Q: The target is an iron chaperone from Terrimonas ferruginea: MAFTSIDAYIASCAAEHKEGLEQMRQIIRKAAPGAEEVISYAMPTFRLNDRNLIHFAANKNHIGLYPGPGVIEEFAAETTAYNGSKGSIHFPYDKALPKTLITRMVKAGIRRNEERAAKRAKK

The starting nanobody, numbered sequentially along its chain, is: QVQLVESGGGSVQAGGSLRLSCVASGDTDRIEAIGWFRQAPGKEREGVAALLIDFGLTYYADSVKGRFTVSLDNAKNTVYLQMNSLKPEDTALYYCAADTEDAGSWDTVDSYDYWGQGTQVTVSA

Co-folded model of the target and the binder:
């Protein structure tokens, strides 16, 4: 089933996961106040400057955050406690979200997004 | 405008491998995702794999998962589809497609607004 909003996406999730997903959404929203909330590629997504900024998703045992591999690499030393991949970081549902760390990662994504937008405008 | 050119198709025996290339040119900064689709005779065009450019996220049809791999070479504006353990049912015309509008679905034809001409893959028993 295709979702049309982050609200609908979270509403479809297991009850015990909804609070963590909403907290993730709110952390990103606060860090990226100009970003638009959408569903893109079946995931909760924030868009900025006509480009996807960051995704998150409800996985079976964790919240997945997808800020892009450049952001993951930038924060590699600070995220050693978390499982993940080249492009993802996994936050277990049963642990508090590290609000400050996530905020810094979102802001790093914003810097990269703004650099891309500025480069596009010069062309 | 975005232009896409596929290459790398051909004939191979079952169990073999091929690597398809999709070279993008033109206004490539607009591309958010590259998808691979295929169309076998008498069938509808179906999504095979996709790659989200900025996030390194990949998607695969269940029928190819574990056998096909999509990857990106940013320096060459090229997306590859590595096809291993090929089966006769993989025989099809393969297309690459670009999503520049963030249409939201990796495997839906209407999500992609630029298309290549296709490259034929034929897998014999």
């Amino acid at each position: 089933m295709a979702f049309t909003s982050i609200d609908a996406y979270i509403a479809s999730c297991a009850a015990e996961h909804k609070e963590g997903l909403e907290q993730m959404r709110q952390i990103i929203r606060k860090a990226a106040p100009g970003a638009e909330e959408v569903i893109s590629y079946a995931m909760p997504t924030f868009r900025l400057n006509d480009r996807n900024l960051i995704h998150f998703a409800a996985n079976k045992n964790h919240i997945g955050l997808y800020p892009g591999p450049g952001v993951i690499e930038e924060f590699a030393a600070e995220t050693t406690a978390y499982n993940g991949s080249k492009g993802s970081i996994h936050f277990p549902y049963d642990k508090a979200l590290p609000k400050t760390l996530i905020t810094r990662m979102v802001k790093a994504g914003i810097r990269r997004n703004e650099e891309r937008a500025a480069k596009r405008a010069k062309k | 405008q975005v232009q896409l050119v596929e290459s790398g198709g051909g004939s191979v025996q079952a169990g073999g491998s091929l690597r398809l290339s999709c070279v993008a040119s033109g206004d490539t900064d607009r591309i958010e995702a590259i998808g691979w689709f295929r169309q076998a005779p008498g069938k509808e065009r179906e999504g095979v794999a996709a790659l989200l450019i900025d996030f390194g996220l990949t998607y695969y049809a269940d029928s190819v998962k574990g056998r096909f791999t999509v990857s990106l070479d940013n320096a060459k504006n090229t997306v590859y589809l590595q096809m291993n353990s090929l089966k006769p049912e993989d025989t099809a015309l393969y297309y690459c497609a670009a999503d520049t509008e963030d249409a939201g679905s990796w495997d839906t034809v209407d999500s992609y607004d630029y298309w290549g001409q296709g490259t034929q893959v034929t897998v014999s028993a």

A: Every structure and binding outcome here is a prediction, with no measurement behind it.

Q: Round one is E101K, in the binder's CDR3. What does the glutamate touch, and what follows?

A: E101 has no lasting contact with the target. The variant is predicted to bind better and becomes the incumbent, the design to beat. K101 finds no steady partner either, though binder D29 gains a salt bridge to target R116. Any benefit seems indirect, since the lysine's own contacts don't explain it.

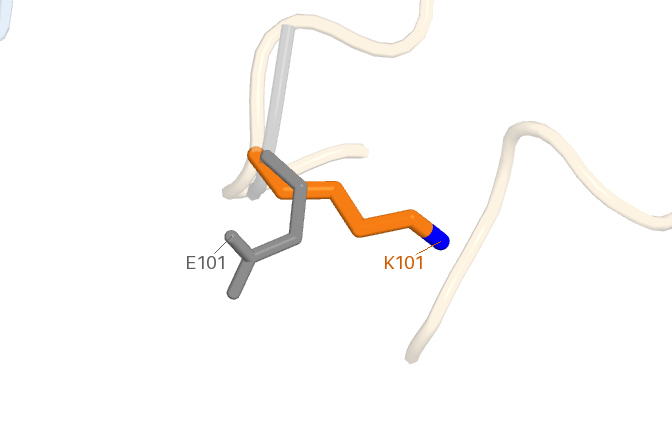
E101K, with the old side chain gray and the new one orange; target residues, blue in close-ups, are too distant to appear here. Dashes in these pictures mark polar contacts in a single prediction; the text follows the consensus of the predictions, so the two can differ.

Q: Round two pairs A33V in CDR1 with G56D in CDR2. Where do they sit?

A: Binder A33 rests against target Y41, while G56 makes no steady contact. The pair outperforms the incumbent in silico, and both replacements are kept. V33 still lies against Y41 and D56 reaches target P69, although binder W106 loses its packing with Y41. Valine may fill the space beside the ring more fully, and aspartate adds a side chain where there was none, but their contributions can't be separated.

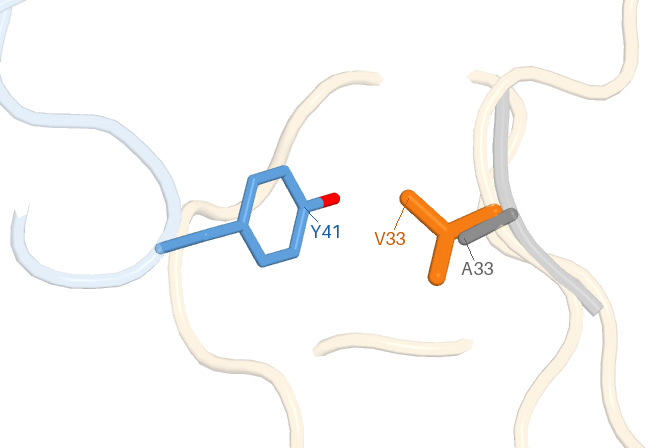
A33V, shown with target Y41.

Q: What about S105Y in round three?

A: This CDR3 serine only grazes target Y41. Predicted binding is essentially unchanged, so the incumbent stays. The tyrosine merely brushes target A2 and Y41, which suggests that its ring buries too little surface to matter here.

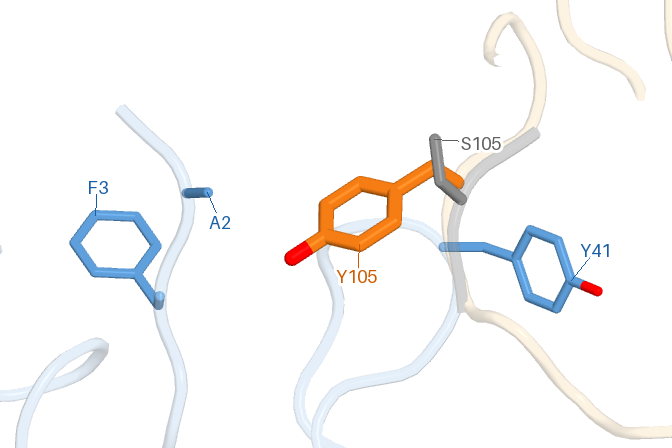
S105Y, shown with target A2, F3 and Y41.

Q: Round four is K101E, restoring the original glutamate. How does it compare?

A: In the incumbent, binder K101 has a glancing contact with target R47. The reversal is predicted to bind worse, and lysine stays. E101 is just as marginally in touch with R47. The result agrees with round one, but local chemistry doesn't account for it, since a nearby arginine should if anything prefer glutamate.

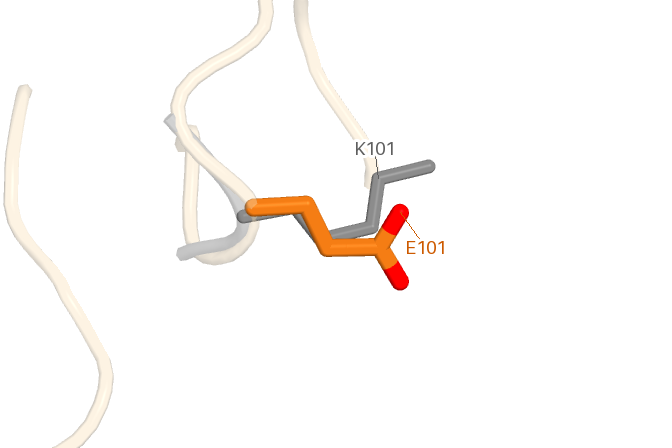
K101E, with no target residue near enough to draw.

Q: Round five makes two CDR2 replacements, L52H and D56L. What happens?

A: Binder L52 sits against target Y41, and D56 against target P69. This variant underperforms badly in silico and is dropped. H52 still meets Y41, and L56 spreads over target P69, K86 and G87. Binder F55, L57 and W106 add packing, while E32 loses a hydrogen bond to the backbone of target N52. More contact is evidently no guarantee of improvement. Polar histidine may suit Y41 less than leucine does, or removing an acid near K86 may be costly.

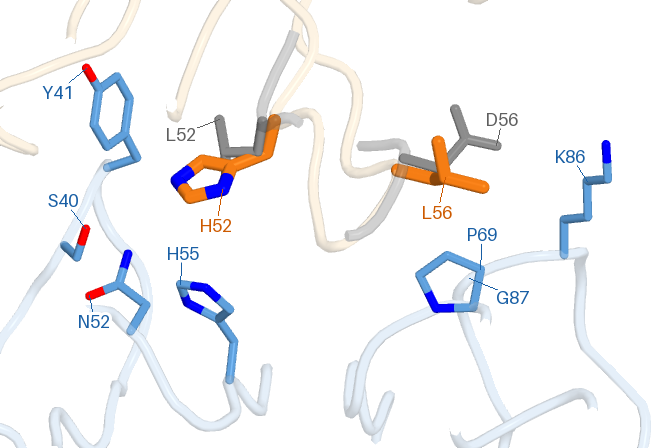
L52H and D56L, with target residues including Y41, P69, K86 and G87.

Q: Round six brings back S105Y, now with G104K. How does that go?

A: Binder G104 shares a backbone hydrogen bond with target Y41, which S105 only skims. The combination is predicted to bind better and becomes the incumbent. The K104 backbone bonds to the backbones of target Y41 and A42, and Y105 settles against target A2 and A42. Neighbouring binder A103 gains hydrogen bonds and packing with Y41.

Because S105Y alone made no difference, G104K matters, either by itself or together with the tyrosine. Its bonds run through the main chain, so replacing a flexible glycine may steady the loop in a shape that matches the target.

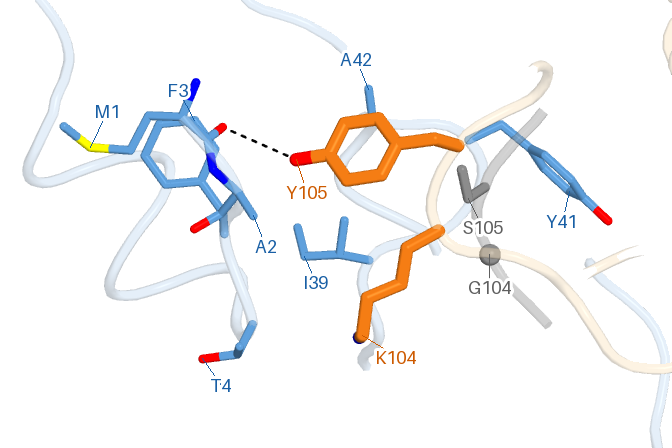
G104K and S105Y, with target residues including A2, Y41 and A42.

Q: And D54P with Y105Q, in round seven?

A: D54, in CDR2, forms salt bridges with target R51 and R116, while Y105 lies against target A2 and A42. Predicted binding is far worse, so neither is kept. The variant can't be placed reliably on the target, leaving its contacts unknown. Proline removes a charge and constrains the backbone, and glutamine gives up the aromatic ring; either could be responsible.

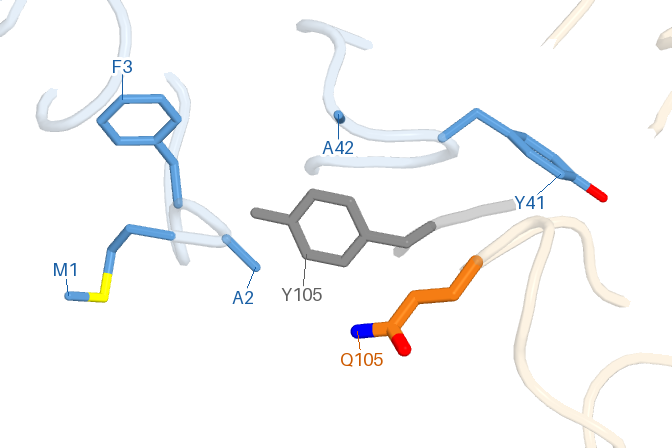
Y105Q, with target residues including A2, Y41 and A42.

Q: Round eight is T108I, in CDR3. Does the threonine touch anything?

A: Nothing on the target, at least not consistently. The replacement outperforms the incumbent in silico and is carried forward. I108 has no steady target contact either, so the interface offers no explanation. A more hydrophobic side chain might help the loop settle against the nanobody itself, but that is conjecture.

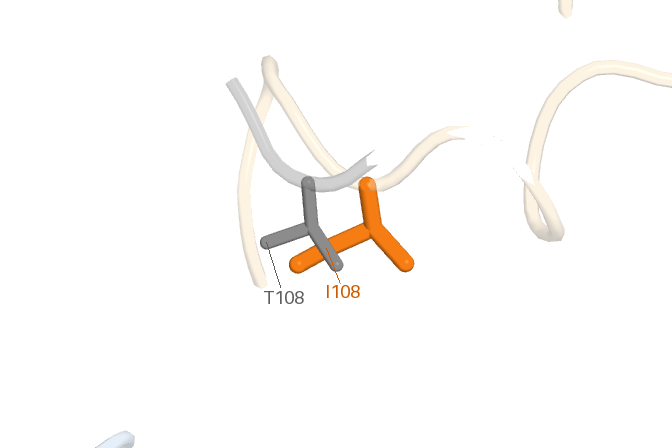
T108I, with no target residue close enough to show.

Q: Round nine combines I31L and L52A. What comes of it?

A: I31, in CDR1, bonds through its backbone to target R51, and L52 leans on target Y41. The pair is predicted to bind much worse and is discarded. L31 keeps the backbone bond, but A52 no longer reaches the target. Binder Y59 and A103 lose hydrogen bonding to Y41, and D56 loses the packing it has by now with target K86, though Y105 gains a bond to the backbone of target F3. Shortening L52 plausibly loosens the fit around Y41, but I31L may share the blame.

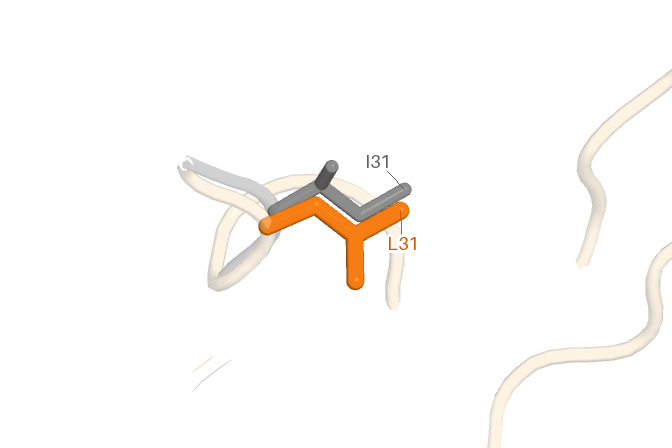
I31L, with no target residue within drawing range.

Q: How do L52F and D56E fare in round ten?

A: Binder L52 contacts target Y41, while D56 rests against target P69 and K86 and forms a salt bridge with that lysine. The variant falls far behind in silico, and the incumbent stands. No dependable bound arrangement emerges. Both replacements keep their chemical class but add size, so crowding is a reasonable guess. Position 52 has now featured in large losses with polar, smaller and larger side chains, though always alongside another replacement.

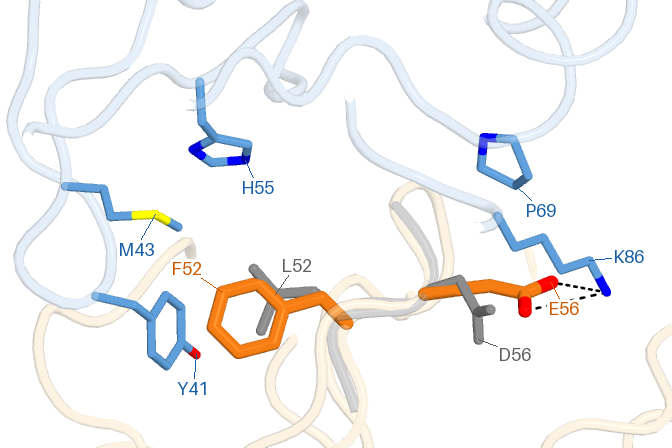
L52F and D56E, with target residues including Y41, P69 and K86.

Q: Round eleven is L57A with Y59R. What do those CDR2 residues do?

A: L57 nestles against target Y66. Y59 lies against target Y41 and hydrogen-bonds to its backbone. Replacing both is predicted to weaken binding greatly, so they stay as they are. The new complex is too uncertain to read contacts from. Alanine probably sacrifices hydrophobic packing, while arginine puts a flexible, charged chain in place of a rigid ring.

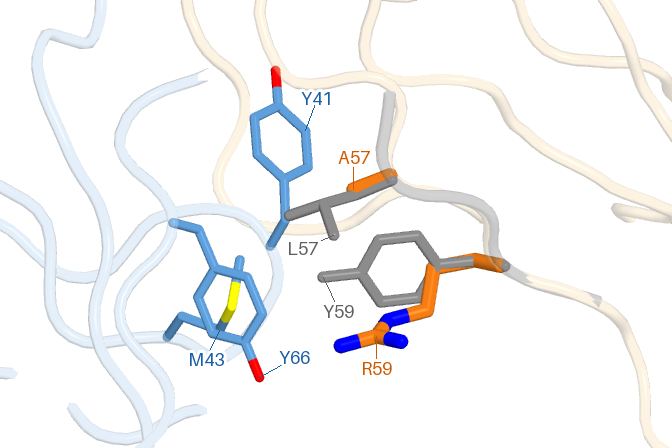
L57A and Y59R, laid onto the earlier design's pose, with target Y41, M43 and Y66.

Q: What does D56Q do on its own, in round twelve?

A: Binder D56 starts with its packing against target P69 and K86 and its salt bridge to K86. Glutamine underperforms in silico and is not adopted. Q56 keeps P69 but loses K86, even as binder D29 gains a salt bridge to target R116 and F55 gains contact with target G68. The negative charge therefore seems useful. Glutamate retained that charge in round ten, but it is longer and came with L52F.

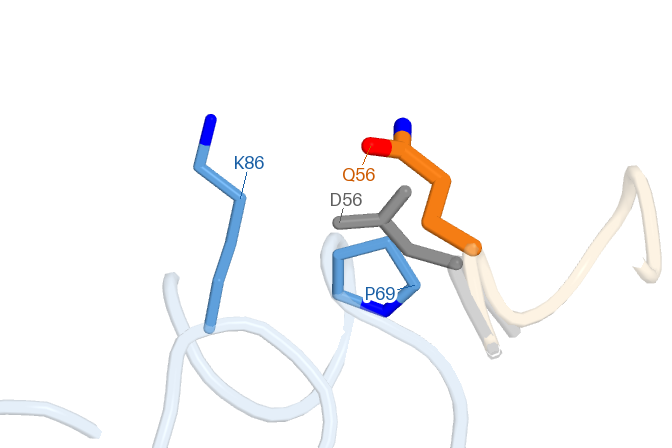
D56Q, shown with target P69 and K86.

Q: Round thirteen puts D29W into CDR1. What is the result?

A: The backbone of D29 hydrogen-bonds to target R51 and R116. With tryptophan, the design is predicted to bind far worse, so aspartate remains. W29 keeps the R51 bond and lies against target R120 and K123, but loses R116. Binder E32 loses its bond to the target N52 backbone, and Y105 trades its bonds to the target M1 and A2 backbones for F3. A small acid likely suits this basic patch better than a bulky ring, which seems to disturb distant contacts too.

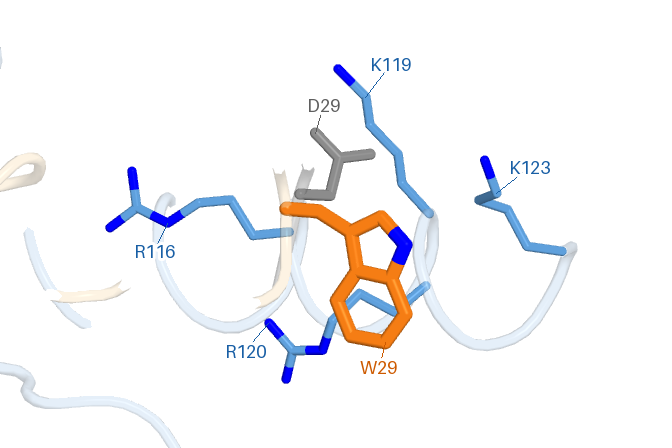
D29W, shown with target R116, K119, R120 and K123.

Q: What about W106Y in round fourteen?

A: This CDR3 tryptophan makes only faint contact with target Y41. The replacement underperforms by a wide margin in silico and is rejected. Y106 touches Y41 just as lightly, and binder Y105 loses its bond to the target A2 backbone. That hardly explains so large a drop; the tryptophan may support the loop's shape from within.

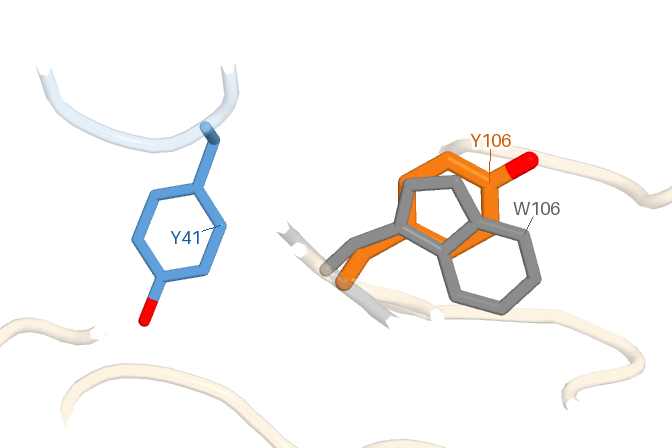
W106Y, shown with target Y41.

Q: Round fifteen joins E32D to D54V. How does it turn out?

A: Binder E32 forms a salt bridge with target R47, rests against R51 and bonds to the N52 backbone. D54 pairs with target R51 and R116. Predicted binding drops sharply, and the incumbent is retained. There is no trustworthy model of the new interface. Aspartate may be too short at 32, and valine cannot pair with arginines. Both variants lacking D54 fare badly, although neither isolates it.

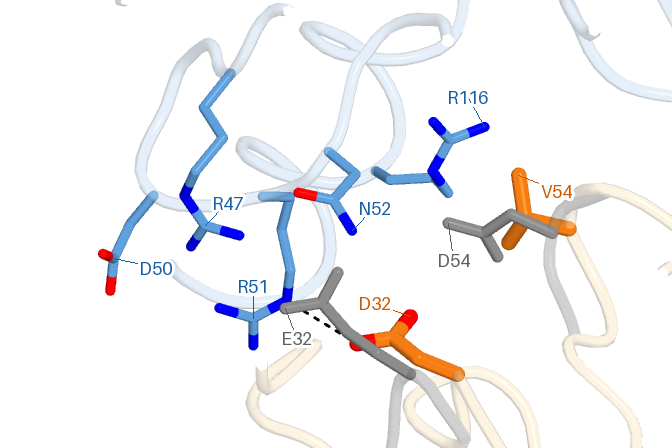
E32D and D54V, with target residues including R47, R51, N52 and R116.

Q: Which design comes out best overall?

A: The one carrying A33V, G56D, E101K, G104K, S105Y and T108I. It is predicted to bind far better than the start, with a confidently modelled interface.

Its sequence is: QVQLVESGGGSVQAGGSLRLSCVASGDTDRIEVIGWFRQAPGKEREGVAALLIDFDLTYYADSVKGRFTVSLDNAKNTVYLQMNSLKPEDTALYYCAADTKDAKYWDIVDSYDYWGQGTQVTVSA

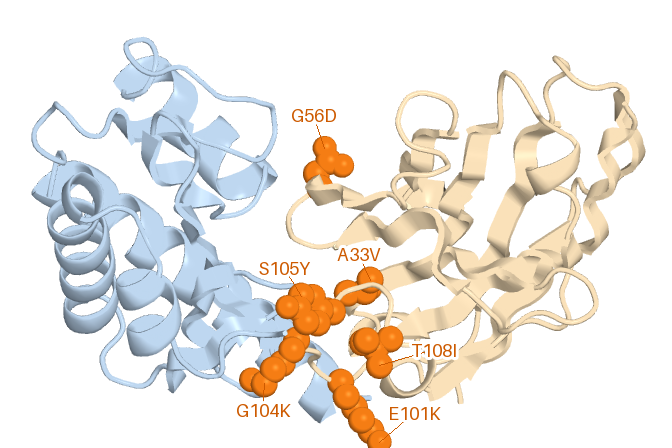
The final complex, with the target pale blue, the binder pale orange and side chains that differ from the start as orange spheres.

Q: What does this target want from a binder?

A: The predictions favor a close fit around target Y41: aliphatic V33 and L52, aromatic Y59, a hydrogen bond from D99, and backbone pairing through A103 and K104. Beside these, binder Y105 covers target A2 and A42. Hydrophobic binder residues extend the interface, with L57 on target Y66 and F55, never varied, on target N52 through H55 and P67.

They also favor acids facing the target's basic residues: binder E32 and D102 at R47, D54 at R51 and R116, and D56 at K86. Binder K101, W106 and I108 are preferred over the alternatives tried, despite little direct contact.

They argue against a bulky ring at binder position 29 and against neutralizing 56. With less certainty, because the replacements came in pairs, they also disfavor replacing L52 or Y59, shortening E32 or L57, and removing the acid at 54.